Reading a minibinder's interface with an RNI-like protein

Target, an RNI-like protein from Omphalotaceae: MTLVIRPSLCARLNTFIAGESDTGSGVYVSEKAFIEFIRLCPEMRLLSLDSHTNLGKDALLAIAESCPKLEALRITGHDRSHGKVDDKALAALATACETNAGLVKNLRDFNLTDQTVGGNERAIKKLQKARKSLIIRNGETKGDHVWEWGMDEGPDVVWVKGKMEFFTPETYAYY

Starting binder, 66 residues: RESTTTSKEINLSSLKGAKSLSFDRVLVVAFDVISRLDDDDDDDETFSLRVGFDPDSATLRIRIRR

Co-folded model of the target and the binder:
Amino acid sequence: MTLVIRPSLCARLNTFIAGESDTGSGVYVSEKAFIEFIRLCPEMRLLSLDSHTNLGKDALLAIAESCPKLEALRITGHDRSHGKVDDKALAALATACETNAGLVKNLRDFNLTDQTVGGNERAIKKLQKARKSLIIRNGETKGDHVWEWGMDEGPDVVWVKGKMEFFTPETYAYY
Amino acid sequence: RESTTTSKEINLSSLKGAKSLSFDRVLVVAFDVISRLDDDDDDDETFSLRVGFDPDSATLRIRIRR
Repeated sequence: MTLVIRPSLCARLNTFIAGESDTGSGVYVSEKAFIEFIRLCPEMRLLSLDSHTNLGKDALLAIAESCPKLEALRITGHDRSHGKVDDKALAALATACETNAGLVKNLRDFNLTDQTVGGNERAIKKLQKARKSLIIRNGETKGDHVWEWGMDEGPDVVWVKGKMEFFTPETYAYY
Repeated sequence: RESTTTSKEINLSSLKGAKSLSFDRVLVVAFDVISRLDDDDDDDETFSLRVGFDPDSATLRIRIRR
């Protein structure tokens, strides 16, 4: 059983929000199944995947290659402290962006909360140099606070033009 | 039609092992539900999909916005 049995619906999908950080439901999604799904989603603009800790370099590149209209990307960690979106995954994306100016050209917000904190610094700067309007977030979810639909996470570490800043995100519209 | 939101909740409590359903299978159920919606105005329109599963209530929540 795969995620890709509805290609005509995937072709029309512009926003996909899945997983919940408090339940960790994203940990059950395999990277292979996700890649098969995302390759069918050329209209994707907002992709938010909480606790999808099995997604790494191959999924990240597949998202970038399959979703030319992507504007916002969120792939968060969970109980495992780190997912598989690491320095090498970000460096691979940055290199792909350097060789293809059109790759994720509309991406404005990339949230990596709970994937890696501070360890991706060089790759984050490289990616932002290739995509100067891109804001990258890699904070940690605080304490026992849990996500509900549409609620903000705790403070983010935010990177703007290669400089690290700290602030509390504004409340996001529920979708 | 713009900003039209359709929400569905599906109680899976009668299914054996519903609280342990893999997210891949929850997504297949969500697409089955979406494919049955009578949306006949414009096949070219894109849509947004939010999928959540609450294991405590065994409830699958689907939100679709056009």

The binder's first helix lies against target Leu3, Leu9, Phe16 and Phe37, while its second strand pairs with the target strand around Thr15 and Ile17. All structures and outcomes here are computed, with no experiment behind them. Each mutant alters the working design, the best binder so far.

1. Would serine 22 to proline plus serine 35 to aspartate hurt the binder's grip? Prediction: No, it would improve it. Helix residue 35, which only grazed target Arg6 and Leu9, now forms a salt bridge with Arg6, a plausible source of the gain. Loop residue 22 loses a faint contact with target Tyr28. Both mutations are kept.

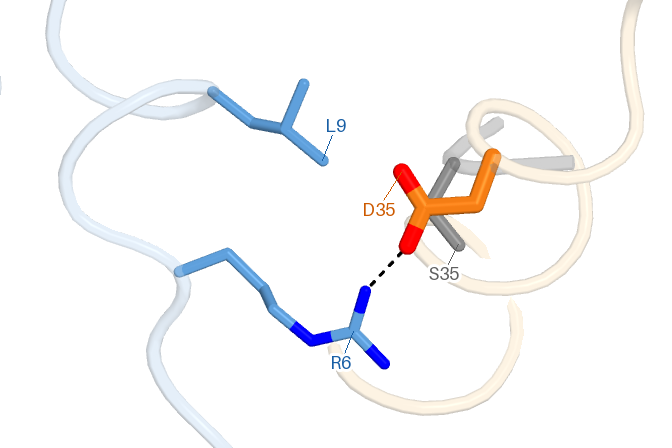
Serine 35 to aspartate beside target Arg6 and Leu9, with the old side chain gray, the new one orange and target residues blue. Throughout, dashed lines are the polar contacts of just the one model drawn; the text follows the consensus of the predictions, so the two can differ.

2. Would phenylalanine 23 to arginine, phenylalanine 47 to leucine and phenylalanine 53 to alanine disrupt binding? Prediction: Yes, severely, leaving no reliable pose. Binder helix residue Phe23 lay among target Phe16, Val29, Ala33, Phe34 and Phe37, a greasy patch that probably rejects a charge. On the binder's strand, Phe47 covered target Leu9, Arg12 and Leu13, while Phe53 made little contact. The blame cannot be divided.

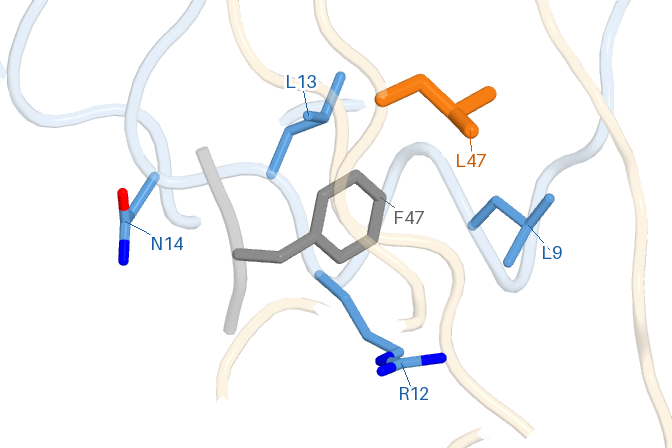
Phenylalanine 47 to leucine, overlaid on the working design's pose, with target Leu9, Arg12, Leu13 and Asn14.

3. Do serine 20 to valine, aspartate 24 to glutamate, valine 28 to glutamate and phenylalanine 53 to tyrosine make it bind better? Prediction: Yes, binding goes up. Binder Val20 rests on target Gly26 and Tyr28, and Tyr53 gains a backbone hydrogen bond to target Thr23. Helix residues 24 and 28 leave target Val4, the former for Leu3 and Ala33. New backbone bonds from binder residues 21 and 23 to the target's Gly26–Tyr28 loop may also help. All four mutations carry forward.

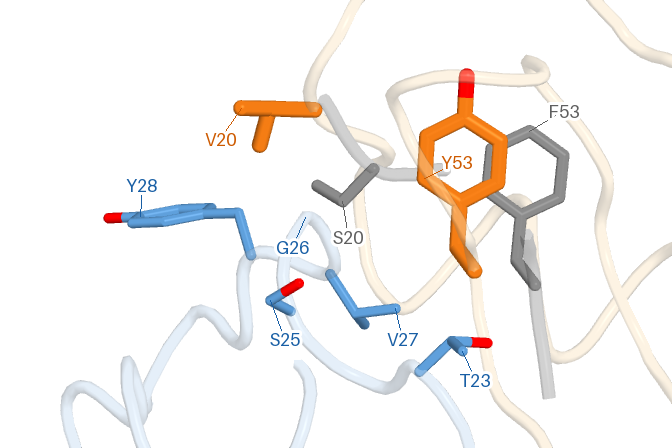
Phenylalanine 53 to tyrosine and serine 20 to valine near target Thr23, Gly26 and Tyr28.

4. Are leucine 27 to alanine and arginine 50 to tyrosine a help, a hindrance or neither? Prediction: A major hindrance. Helix residue 27 gives up target Phe16 and Phe37 for Leu3, probably leaving a hydrophobic gap. Strand residue 50 trades its bonds to target Ser21 and Asp22 for a hydrogen bond to Glu20.

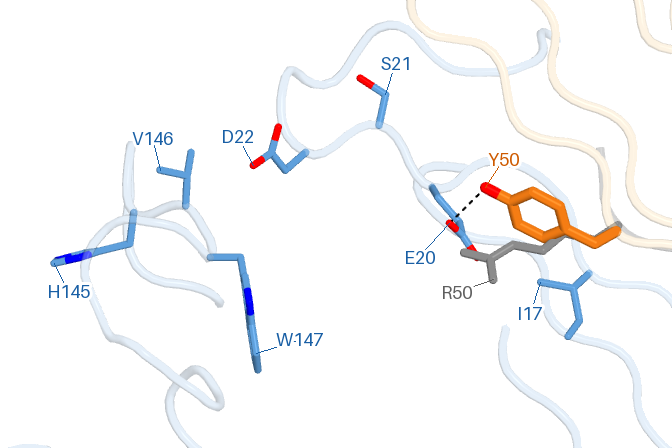
Arginine 50 to tyrosine among target Ile17, Glu20, Ser21, Asp22 and Trp147.

5. Would leucine 49 to tryptophan with glycine 52 to tyrosine strengthen the grip? Prediction: No, it weakens drastically, and no dependable pose emerges. Binder Leu49 touched target Phe16 and bonded through its backbone to Thr15 and Ile17; binder Gly52 skimmed target Thr23 and Gly24. Either large ring might crowd the paired strands.

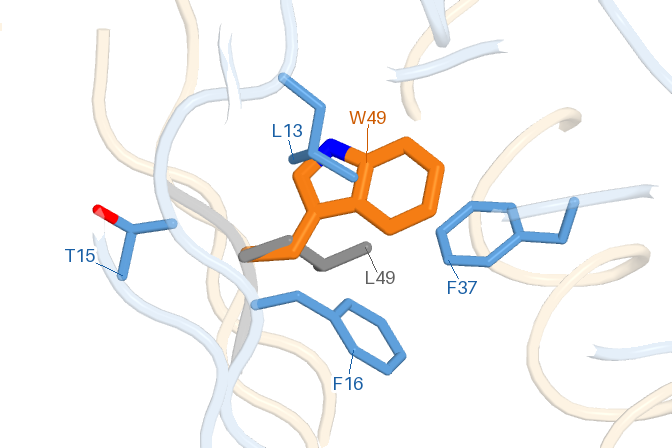
Leucine 49 to tryptophan with target Leu13, Thr15, Phe16 and Phe37.

6. Do leucine 21 to glutamate, leucine 27 to phenylalanine and aspartate 32 to tyrosine bring stronger binding? Prediction: No, binding weakens sharply. Loop residue 21 loses its backbone bonds to target Gly26 and Tyr28, and helix residue 32 its salt bridge to target Arg6. Binder Phe27 still meets target Phe16 and Phe37, though its bulk could also be costly.

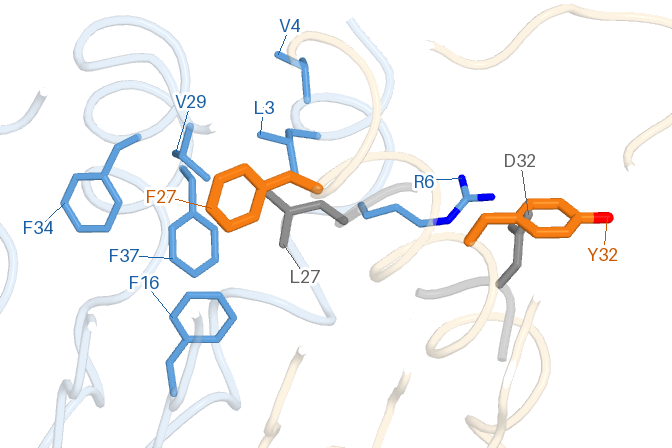
Leucine 27 to phenylalanine and aspartate 32 to tyrosine near target Arg6, Phe16 and Phe37.

7. Would leucine 27 to phenylalanine with phenylalanine 31 to tryptophan hurt the grip? Prediction: Yes, badly. Both helix positions keep their target partners, Phe16 and Phe37 for 27, and Arg6, Leu9 and Cys10 for 31. Yet binder residues 20 and 21 lose target Gly26, suggesting that the larger rings shift the fit.

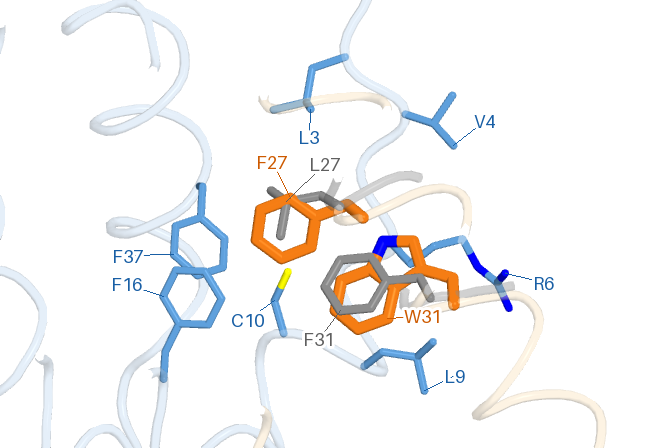
Phenylalanine 31 to tryptophan and leucine 27 to phenylalanine against target Arg6, Leu9, Cys10, Phe16 and Phe37.

8. Would glutamate 24 to aspartate, leucine 27 to arginine and aspartate 38 to glutamate disrupt binding? Prediction: Yes, heavily, with no trustworthy pose. Residues 24, formerly on target Leu3 and Ala33, and 38, formerly paired with target Arg12, stay acidic. The likelier culprit is a charge at 27, where leucine met the target's aromatic rings.

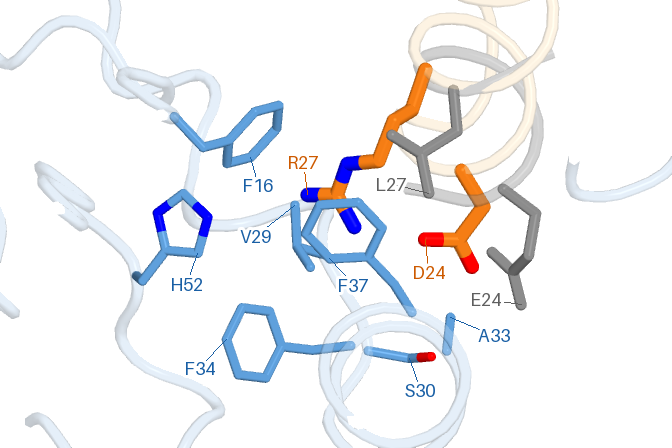
Leucine 27 to arginine and glutamate 24 to aspartate near target Phe16, Ala33 and Phe37.

9. Do arginine 50 to glutamate and arginine 63 to isoleucine improve binding? Prediction: No, it stays about the same. Residue 50 keeps target Ile17 but loses Ser21, Trp147 and the Asp22 salt bridge, so these seem dispensable. Residue 63, on the third strand, has no lasting target contact either way. Neither mutation is adopted here.

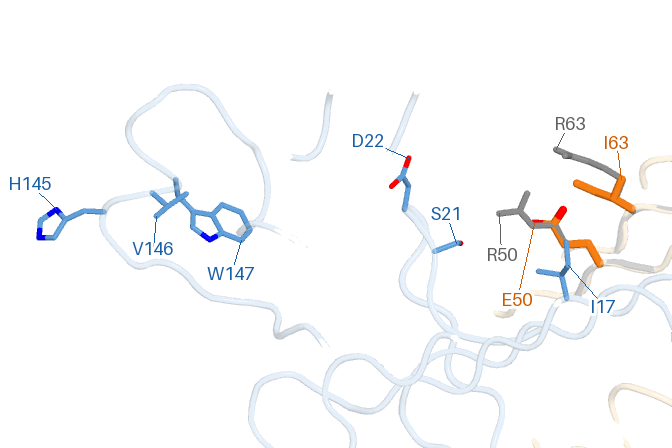
Arginine 50 to glutamate, from the mutant with arginine 63 to isoleucine, near target Ile17, Asp22 and Trp147.

10. What is the verdict on aspartate 44 to glycine, glutamate 45 to arginine and arginine 50 to glutamate? Prediction: A help. In the binder's acidic loop, Gly44 now brushes target Arg12, and residue 45 keeps its backbone bond to it. Binder Glu50 again holds only target Ile17. Mutant 9 hints that the loop changes matter more, but the contacts do not show why. All three are kept.

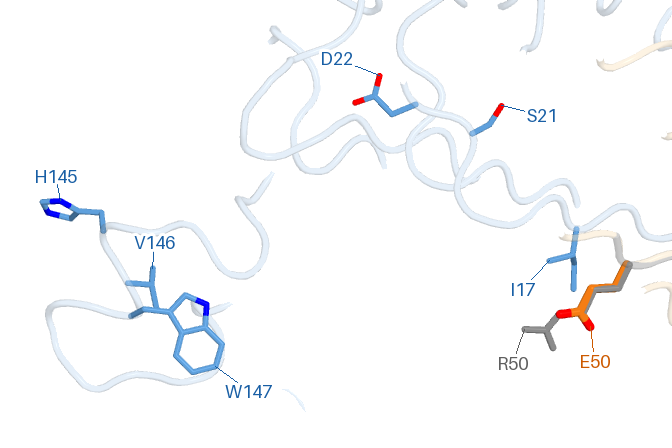
Arginine 50 to glutamate beside target Ile17, Ser21, Asp22 and Trp147.

11. Would leucine 21 to alanine with aspartate 43 to alanine strengthen the grip? Prediction: Yes, it strengthens binding. Residue 21 retains its backbone bonds to target Gly26 and Tyr28, and loop residue 43 has no persistent contact before or after. Elsewhere, binder Asp38 gains a salt bridge with target Arg12, while binder Ile34 leaves target Leu9. Both alanines join the working design.

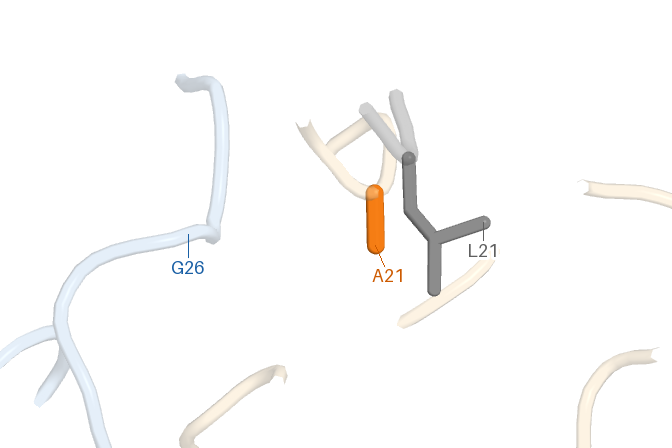
Leucine 21 to alanine next to target Gly26.

12. Do alanine 21 to leucine and arginine 63 to isoleucine bring stronger binding? Prediction: No, binding weakens. Residue 21's backbone bonds persist, residue 63 stays clear of the target, and binder Arg61 even gains a salt bridge to target Glu20. The contacts leave the decline unexplained.

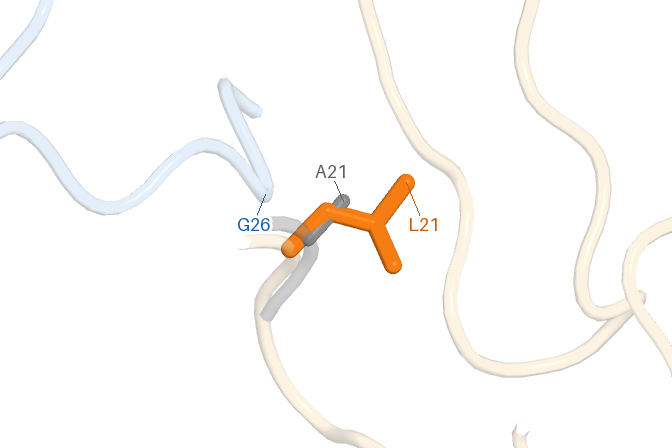
Alanine 21 to leucine next to target Gly26.

13. Would threonine 46 to valine with glycine 52 to glutamate hurt the grip? Prediction: No, binding should hold steady. Loop residue 46 stays against target Arg12 and Asn14, losing Glu43 and an apparently optional hydrogen bond to Asn14. Strand residue 52 swaps a light touch on target Val27 for one on Glu20. The working design is unchanged.

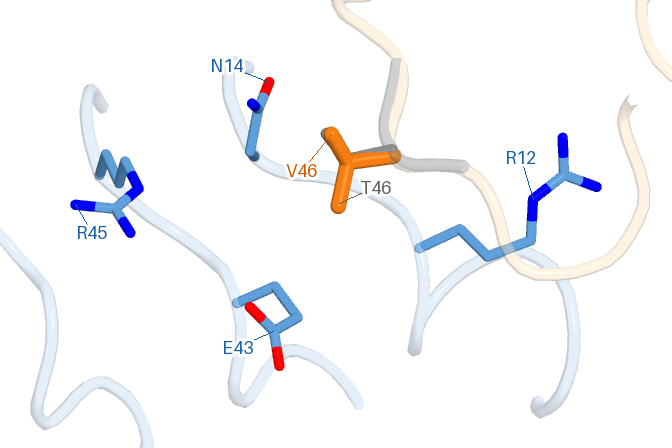
Threonine 46 to valine with target Arg12, Asn14 and Glu43.

14. Would serine 14 to lysine with alanine 21 to leucine disrupt binding? Prediction: Yes, binding suffers. Loop residue 14 has no regular target contact in either form, and residue 21 bonds as before. Together with mutants 11 and 12, this suggests that alanine suits position 21 better than leucine, perhaps by fitting more easily beside the target loop.

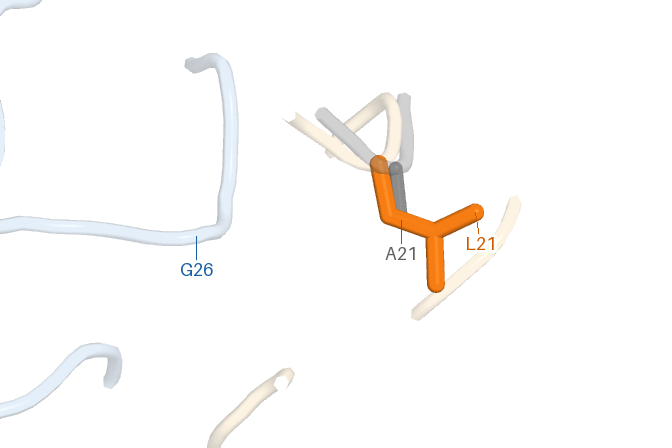
Alanine 21 to leucine, with target Gly26 drawn.

15. Do valine 20 to glutamine, glutamate 24 to glutamine, aspartate 35 to tryptophan and phenylalanine 47 to serine improve binding? Prediction: No, it is far worse, with no credible pose. Serine cannot replace a ring's cover over target Leu9 and Leu13, and tryptophan cannot form the Arg6 salt bridge. Residues 20 and 24 also touched the target, at Tyr28 and Leu3 among others, so several losses may combine.

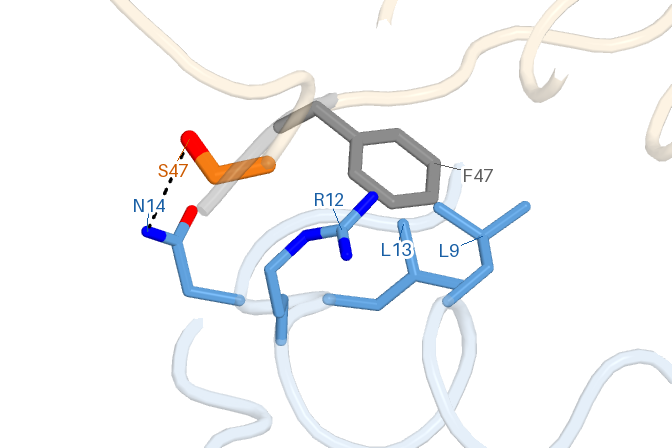
Phenylalanine 47 to serine with target Leu9, Arg12, Leu13 and Asn14.

16. Are phenylalanine 31 to histidine, aspartate 42 to histidine and arginine 61 to tyrosine a help, a hindrance or neither? Prediction: A large hindrance. Binder His31 keeps target Arg6 and Leu9 but loses Cys10, and binder Phe23 slips off target Ala33 and Phe34. Loop residue 42 still only grazes target Arg12, and strand residue 61 has no stable contact, so the smaller, more polar ring at 31 is the main suspect.

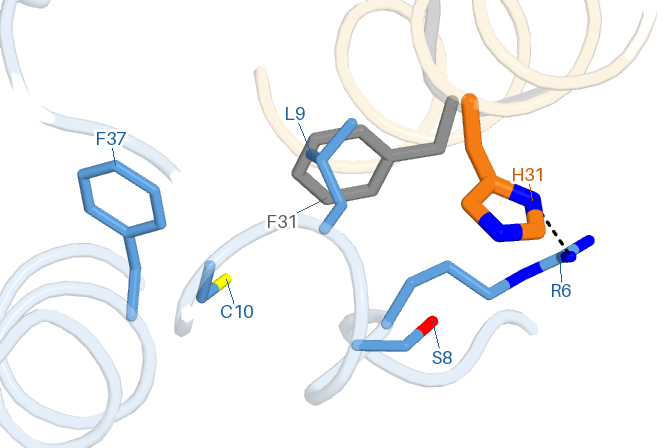
Phenylalanine 31 to histidine near target Arg6, Leu9, Cys10 and Phe37.

The best design is mutant 11, predicted with a confident interface to bind far better than the start: RESTTTSKEINLSSLKGAKVAPFERVLEVAFDVIDRLDDDDDAGRTFSLEVGYDPDSATLRIRIRR

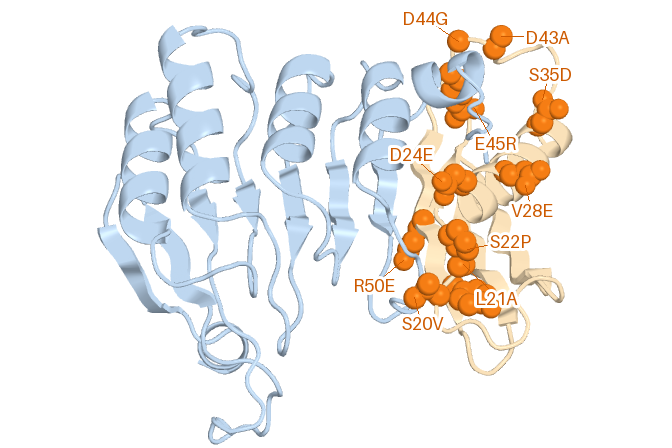
The final complex, with the target pale blue, the binder pale orange and side chains that differ from the start as orange spheres.

The predictions favor a well-fitted hydrophobic core: binder Phe23 and Leu27 on target Phe16 and Phe37, Phe31 and Phe47 around target Leu9, and Leu49 on target Phe16. Binder residues 47, 49 and 51 pair their backbone with the target from Arg12 to Gly19. At the edges, the models favor Val20 and a small Ala21 beside target Gly26 and Tyr28, and acidic residues at 35 and 38 facing target Arg6 and Arg12. Positions 46 and 50 appear more tolerant. Avoid charged, polar, smaller or bulkier replacements in the core: every mutant that altered one of those five side chains is predicted to bind far worse, although none tests a single mutation alone.